The target is elongation factor 1-beta, possibly a single domain of it.

Target sequence: MGMVAMTYKLNPNSEVEDINAESIAEAVKSLASDSYDIQAVDVKPLAFGLKFVQVHVVMSDKEGGLSDAFEEKMSLIHGVGEIEVLSMGLL

Starting antibody Fv, numbered sequentially along each chain: VH: EVQLVESGGGLVQPKGSLKLSCAASGFILRHFNMNWVRQAPGKGLEWVARILMKYRNYVTYYADSVKDRFTISRDDSQSMLYLQMNNLKTEDTAMYYCVRMSPGYWGQGTSVTVSS VL: DIQMTQSPASLSASVGETVTITCRASGNIDNALAWFQQKQGKSPQLLVYNGNNLADGVPSRFSGSGSGTQYSLKINSLQPEDFGSYYCQHFYKTPYTFGGGTKLEIK

Computed backbone of the complex, before any changes:
Amino acid sequence: MGMVAMTYKLNPNSEVEDINAESIAEAVKSLASDSYDIQAVDVKPLAFGLKFVQVHVVMSDKEGGLSDAFEEKMSLIHGVGEIEVLSMGLL
Amino acid sequence: EVQLVESGGGLVQPKGSLKLSCAASGFILRHFNMNWVRQAPGKGLEWVARILMKYRNYVTYYADSVKDRFTISRDDSQSMLYLQMNNLKTEDTAMYYCVRMSPGYWGQGTSVTVSS
Amino acid sequence: DIQMTQSPASLSASVGETVTITCRASGNIDNALAWFQQKQGKSPQLLVYNGNNLADGVPSRFSGSGSGTQYSLKINSLQPEDFGSYYCQHFYKTPYTFGGGTKLEIK
Repeated sequence: MGMVAMTYKLNPNSEVEDINAESIAEAVKSLASDSYDIQAVDVKPLAFGLKFVQVHVVMSDKEGGLSDAFEEKMSLIHGVGEIEVLSMGLL
Repeated sequence: EVQLVESGGGLVQPKGSLKLSCAASGFILRHFNMNWVRQAPGKGLEWVARILMKYRNYVTYYADSVKDRFTISRDDSQSMLYLQMNNLKTEDTAMYYCVRMSPGYWGQGTSVTVSS
Repeated sequence: DIQMTQSPASLSASVGETVTITCRASGNIDNALAWFQQKQGKSPQLLVYNGNNLADGVPSRFSGSGSGTQYSLKINSLQPEDFGSYYCQHFYKTPYTFGGGTKLEIK
């Protein structure tokens, strides 16, 4: 069974005022489904009071593209800017 | 402010080639997946191609209708997205849009007409 | 490949009415679905993403719903500026197919 563990860093969108990292974290948790097993969502300090959201998720690698769809879902959340892939591992 | 500006469209004969460009500004292109979408005159929207961001090794995907004829590419240092279109057919006639899906940024489009 | 069946293809309605447009996916798309509005001569604009989330600046009279393979866009209290074409698109796995579109005409 091909499972992939992904860790993402969700940077705040510089074009959005008053970004609420905790709201972003909650929106990410709501993306959980049979396709996406969200293991952790953490709000972490960045700089000057800014925060980012770190996401750890497990998904199937069978067809390739579930991570692509998940990244697009996260990128559409209000306040999410640049998404960095911090790690990717086969399970 | 995010902006996407397409260029390079025009009139071309069947079996000809054309290269479309999309100038991206207001964001760091290398961190975003990008798409081309087209719309034939009076018709609906058709997804054409996708190229993943640098962290996803720039993997590319194509619609079957354009596979092996079109090549999506990018130059992150110049903030440019491209679509090389070879062996053009009349059914490729469309407005071509450069798209960053998050949060749904579309350019204004560049028109391609393939006609003898 | 996942196909999107959008209905109706065209729709006439009066200002103040409520309309619903539907999209059916040929396989599960897990809320990886967006709705776009395209006014004549313009680029599409995002209305709804991830199935039921309203994009920034979109009036609250628009709403998305659904799950799995069945999705709907509802427009309450239709306004003159709402006429145009509407498209769904999934982004679950490539190809990222669109529905065939719905042309909304105001009576």

All structures are computed, as is every judgment that a mutation strengthens, weakens or maintains binding; nothing is measured.

## Mutant 1: VL T94Y

VL Thr94, in CDR-L3, has no stable contact with the target. With T94Y, predicted affinity is much higher, and this mutant becomes the running best. The tyrosine lies against target Asp68 and hydrogen-bonds to it. Its longer side chain probably spans a gap that threonine cannot, bringing a hydroxyl to the helix's carboxylate.

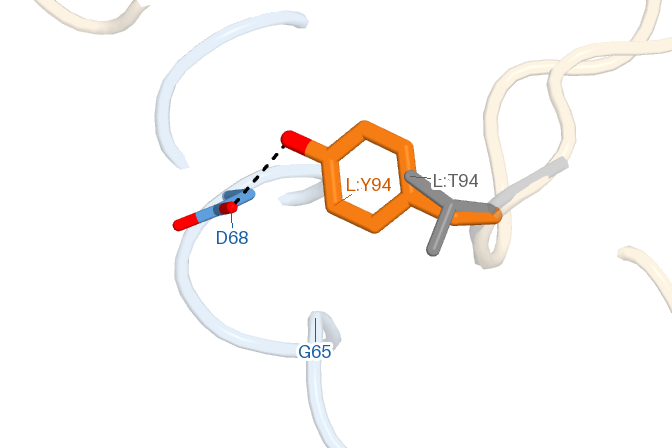
VL T94Y near target Gly65 and Asp68, with the old side chain gray, the new one orange and target residues blue. Only one of the repeated predictions is pictured each time, with dashes for its possible hydrogen bonds; the text follows the consensus of the predictions, so the two can differ.

## Mutant 2: VH Y55L + P103H

VH Tyr55, in CDR-H2, rests on target Glu84, while VH Pro103, in CDR-H3, only grazes target Leu76. The mutant is predicted to bind worse and is dropped. Leu55 shifts to target Glu82, and His103 hydrogen-bonds to the backbone of target Ser75 and Ile77. VL Tyr94 also loses its packing with target Asp68. The lost aromatic contacts may outweigh the new bonds, but the two mutations cannot be separated here.

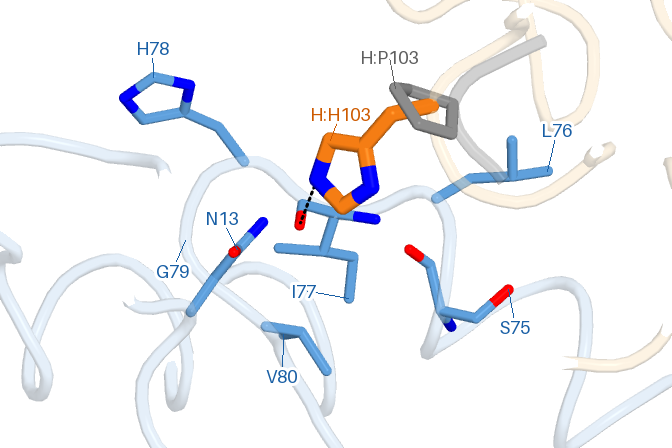
VH P103H beside the target stretch from Ser75 to Val80.

## Mutant 3: VH L52E + VL D30E

VH Leu52, in CDR-H2, brushes target Asp68. VL Asp30, in CDR-L1, hydrogen-bonds to target Ser33 and holds target Lys73 through a salt bridge and a backbone hydrogen bond. Computed binding goes down sharply, leaving the running best unchanged. The complex cannot be modelled reliably, so the new contacts are unknown. Glu52 may be repelled by target Asp68, and Glu30 may be too long for the bonds aspartate makes.

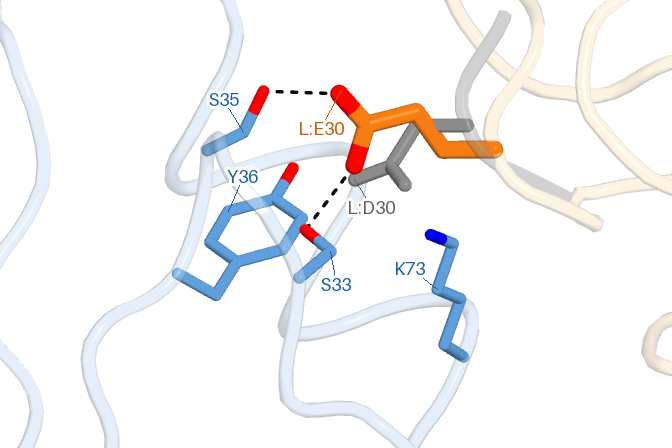
VL D30E with target Ser33, Ser35, Tyr36 and Lys73.

## Mutant 4: VL D56Q + Y92M

VL Asp56, in CDR-L2, touches and hydrogen-bonds to target His78. VL Tyr92, in CDR-L3, bonds to target Ser35 and leans on Leu66. This mutant is a better predicted binder, and both mutations are carried forward. Gln56 still lies against His78 without the hydrogen bond, while Met92 only skims target Ser35, Tyr36, Gly65, Leu66 and Ala69. These contacts do not explain the gain, although removing a negative charge may help against so acidic a target.

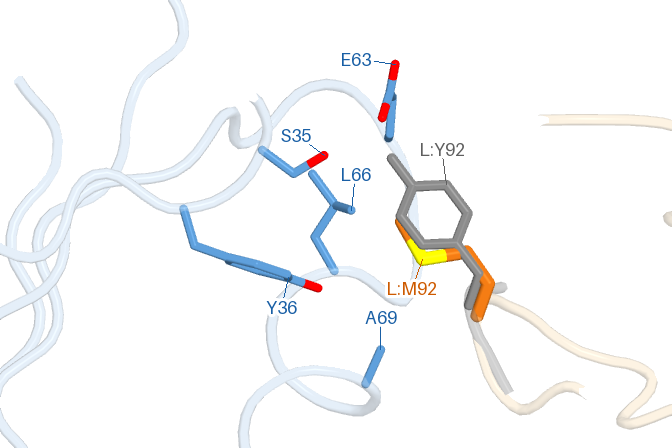
VL Y92M among target Ser35, Tyr36, Glu63, Leu66 and Ala69.

## Mutant 5: VL D30P + Y49W

VL Asp30 engages target Ser33 and Lys73, and the framework residue VL Tyr49 sits against target Leu76. By the model, the mutant is far less likely to bind, and it is discarded. No dependable binding arrangement emerges. Proline has neither a carboxylate nor a backbone NH, so it probably breaks the Asp30 network; tryptophan may also crowd Leu76.

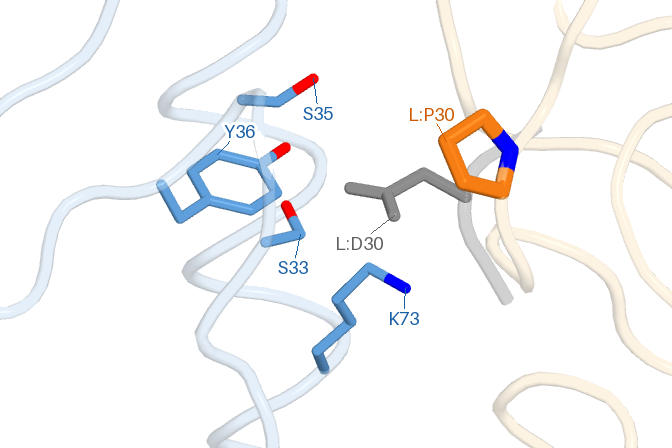
VL D30P with target Ser33, Ser35, Tyr36 and Lys73.

## Mutant 6: VH F27D

VH Phe27, in CDR-H1, makes only glancing contact with target Glu15. Predicted affinity is about the same with F27D, and the running best stands. Asp27 has no lasting target contact. VH Ile28 now meets target Glu15 and VH His31 bonds to target Glu82, while VH Tyr55 trades target Val85 for Glu82. Position 27 appears peripheral, and these shifts may cancel out.

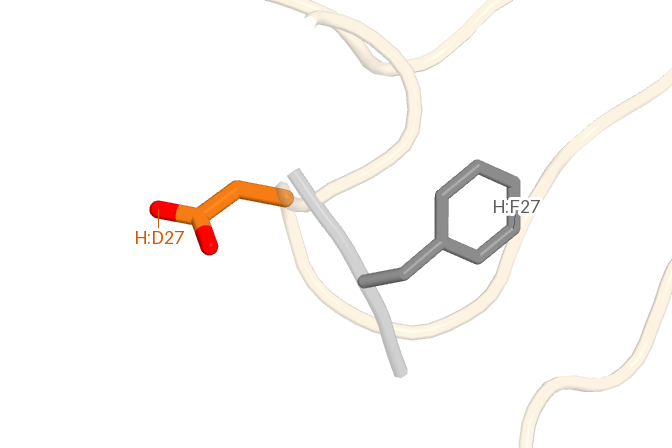
VH F27D, with the old binder overlaid on the new pose and no target residue near enough to draw.

## Mutant 7: VH R50M + VL Y49F

VH Arg50, in CDR-H2, forms a salt bridge with target Glu72, and VL Tyr49 contacts target Leu76. The pair is predicted to bind much worse and is not kept. Met50 hardly reaches Glu72, and VH Met101 loses its contact with that glutamate too. Phe49 retains the Leu76 contact, so the missing salt bridge is the likelier cause, though neither mutation is tested alone.

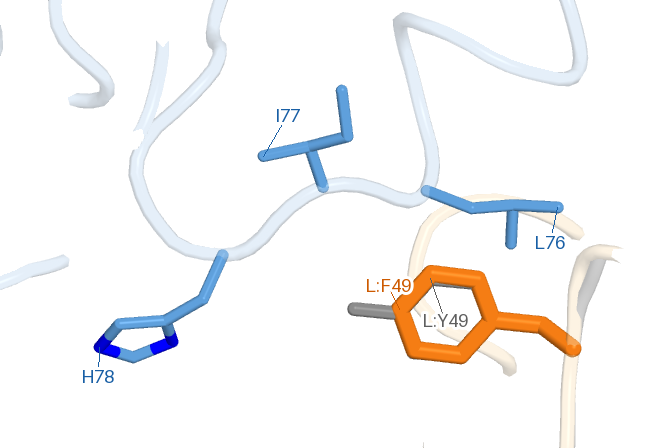
VL Y49F beside target Leu76, Ile77 and His78.

## Mutant 8: VH F32I + Y55L

VH Phe32, in CDR-H1, lightly touches target Glu15. VH Tyr55 covers target Glu84 and Val85 and hydrogen-bonds to the Val85 backbone. Computed binding goes down, so neither mutation is retained. Ile32 makes no consistent contact, and Leu55 merely brushes target Glu82. Leucine lacks the flat ring and hydroxyl that seem to suit this strand.

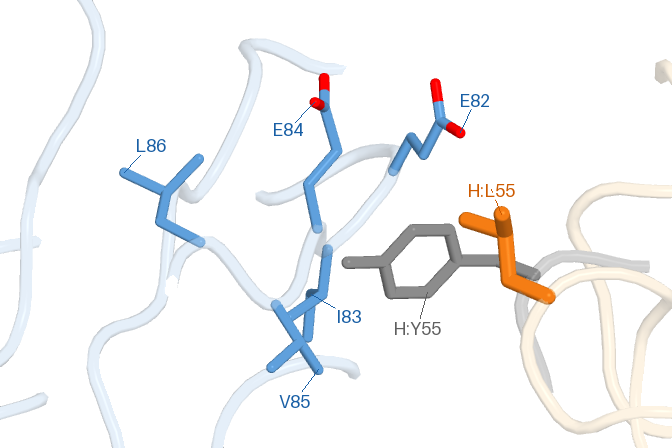
VH Y55L along the target strand from Glu82 to Leu86.

## Mutant 9: VH Y55L + VL Y49V

The two tyrosines contact separate patches, VH Tyr55 at target Glu84 and Val85 and VL Tyr49 at target Leu76. The mutant is a poorer predicted binder than the running best and is set aside. Val49 still reaches Leu76, but Leu55 again moves to target Glu82 and the Val85 bond disappears. Y55L recurs in three weaker mutants, which implicates it without isolating it.

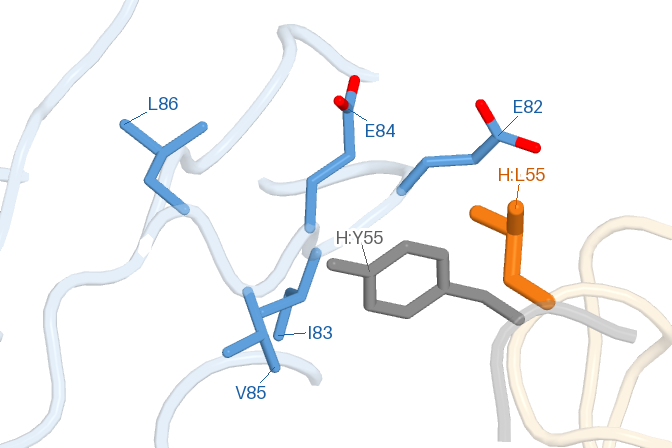
VH Y55L near target Glu82, Glu84 and Val85.

## Mutant 10: VL M92Y

VL Met92 sits loosely among target Ser35, Tyr36, Gly65, Leu66 and Ala69. Restoring tyrosine leaves computed binding essentially unchanged, and methionine stays. Tyr92 hydrogen-bonds to target Ser35 and Glu63 and rests on Leu66, yet brings no benefit, perhaps because these bonds only replace bonds to water. The reversal points to VL D56Q as the source of the gain in mutant 4.

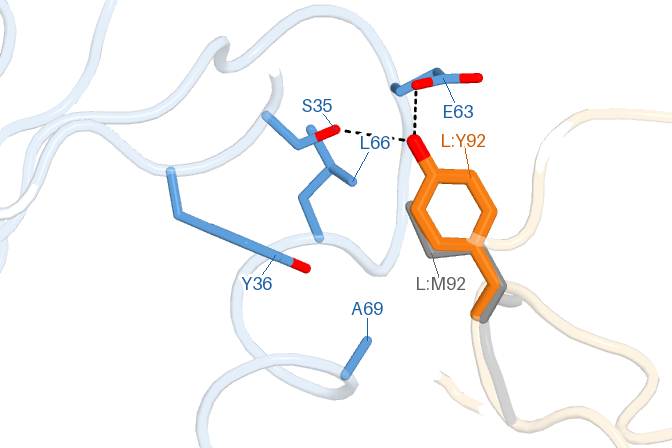
VL M92Y among target Ser35, Tyr36, Glu63, Leu66 and Ala69.

## Mutant 11: VH R100N + VL Y94P

VH Arg100, in CDR-H3, forms a salt bridge with target Glu15, and VL Tyr94 hydrogen-bonds to target Asp68. Predicted affinity is lower, and the mutant is dropped. Neither replacement holds on to the target, and VH Met101 leaves target Glu72. VH Tyr61 picks up a bond to Asp68, but this apparently cannot offset losing long side chains matched to two carboxylates.

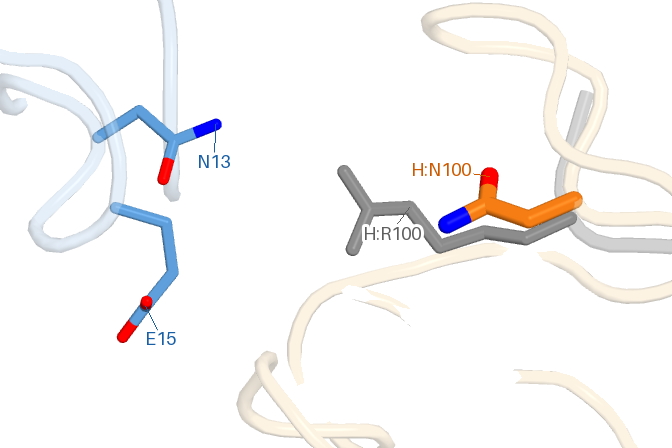
VH R100N near target Asn13 and Glu15.

## Mutant 12: VH Y55I + P103I

VH Tyr55 lies along target Glu84 and Val85, and VH Pro103 grazes target Leu76. Computed binding goes down steeply, so the running best is retained. Ile55 keeps Glu84 but loses Val85 and its backbone bond. Ile103 only skims target Asn13, Glu15 and Leu76, while VH Ser102 swaps its Leu76 contact for a bond to the target Ser75 backbone. Branched hydrocarbon side chains probably suit these partly polar sites poorly.

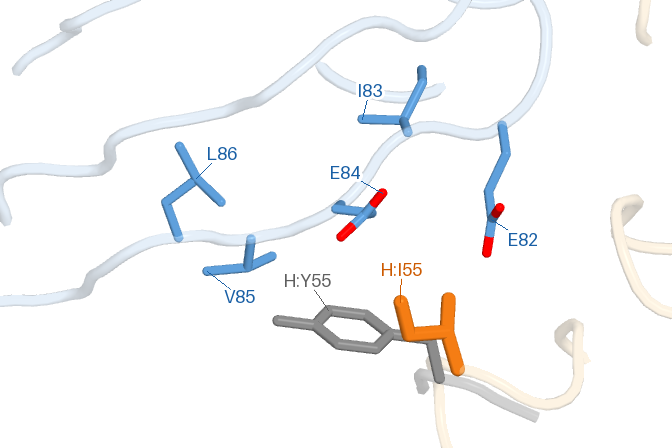
VH Y55I along the target strand from Glu82 to Leu86.

## Mutant 13: VH F27D + P103H

VH Phe27 and Pro103 have only slight contacts, with target Glu15 and Leu76 respectively. Together the mutations are predicted to bind better, making this the running best. Asp27 stays clear of the target, whereas His103 settles against target His78 and hydrogen-bonds to the Gly79 backbone. VH Phe32 gains contact with target Gly81, and VH Ser102 again exchanges Leu76 for the Ser75 backbone.

Since F27D alone is neutral, the histidine probably supplies the gain by gripping the target loop, though it may need Asp27 to do so. In mutant 2, the loss of VH Tyr55 may have masked that benefit.

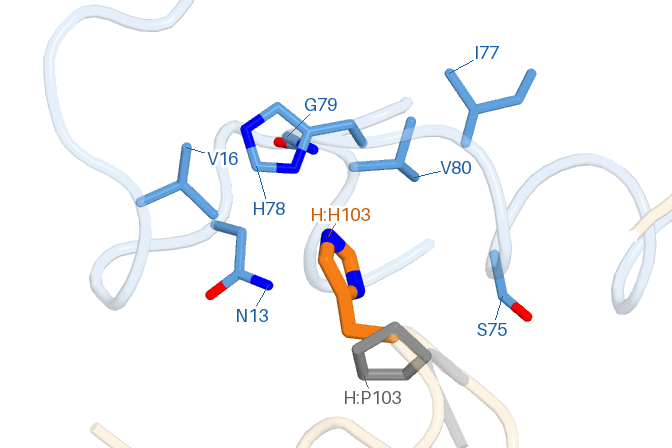
VH P103H near target Ser75, Ile77, His78, Gly79 and Val80.

## Mutant 14: VH R50E + VL Y94L

VH Arg50 pairs with target Glu72, and VL Tyr94 touches and bonds to target Asp68. The model rates this mutant much less likely to bind, and it is discarded. Its placement on the target is too uncertain to assign contacts. Glu50 would face a like charge and Leu94 has no hydroxyl for Asp68, so both plausibly weaken the hold on the acidic helix.

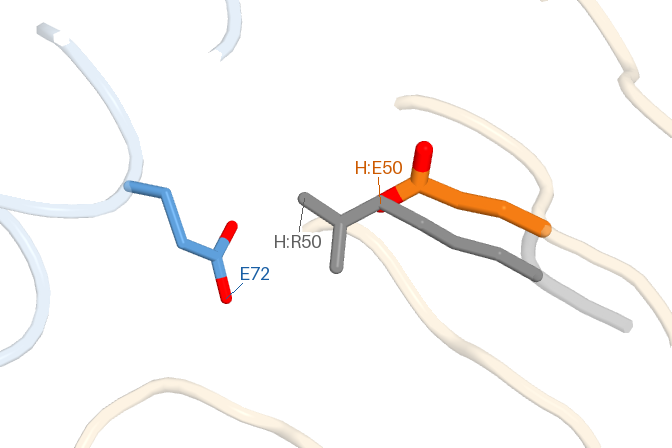
VH R50E with target Glu72.

## Mutant 15: VH F32G + VL N50A

VH Phe32 rests on target Gly81. VL Asn50, in CDR-L2, lies against target Lys73 and hydrogen-bonds to its backbone. Predicted affinity is far lower, and neither mutation is kept. Gly32 loses contact, and Ala50 only brushes target Leu31 and Lys73. Despite new bonds elsewhere, VH His31 and Tyr55 lose their packing on target Glu82 and Glu84. The smaller residues probably leave gaps, and glycine may also loosen CDR-H1.

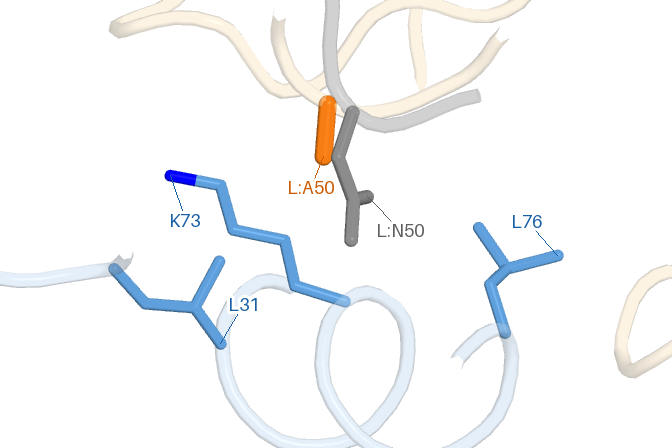
VL N50A near target Leu31, Lys73 and Leu76.

## What the predictions favor

The best design overall is mutant 13, carrying VH F27D + P103H and VL D56Q + Y92M + T94Y. Its interface is modelled with confidence, and its predicted affinity is much higher than that of the starting Fv.

Final sequence: VH: EVQLVESGGGLVQPKGSLKLSCAASGDILRHFNMNWVRQAPGKGLEWVARILMKYRNYVTYYADSVKDRFTISRDDSQSMLYLQMNNLKTEDTAMYYCVRMSHGYWGQGTSVTVSS VL: DIQMTQSPASLSASVGETVTITCRASGNIDNALAWFQQKQGKSPQLLVYNGNNLAQGVPSRFSGSGSGTQYSLKINSLQPEDFGSYYCQHFMKYPYTFGGGTKLEIK

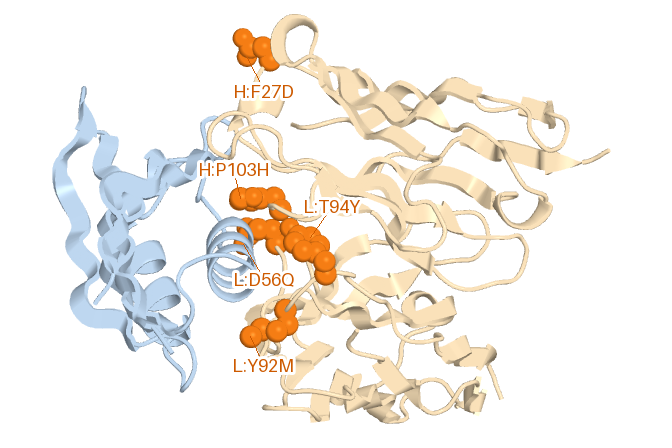
The final complex, with the target pale blue, the binder pale orange and the side chains that differ from the start as orange spheres.

The predictions favor meeting the target's acidic residues with positive charges and hydrogen-bond donors. VH Arg50 pairs with Glu72, VH Arg56 with Asp68 and Glu71, and VH Arg100 with Glu15. Tyrosine at VL 94, reaching Asp68, is the clearest single gain. Target Lys73 is best served by the short polar side chains of VL Asp30 and Asn50, while VL Tyr49 and Phe91 cover target Leu76.

Beyond the helix, the model prefers rings that can also bond to backbone: VH His103 at the target's His78–Gly79 loop and VH Tyr55 at its Glu84–Val85 strand. Neutral glutamine appears preferable to aspartate at VL 56. VH 27 and VL 92 tolerate either residue tried.

The changes to avoid are removing or reversing the arginine charges, placing aliphatic residues at VH 55, giving up VL Tyr94 or Asp30, and shrinking VH Phe32 or VL Asn50. These warnings rest mostly on paired mutations, so the predicted cost of each alone remains uncertain.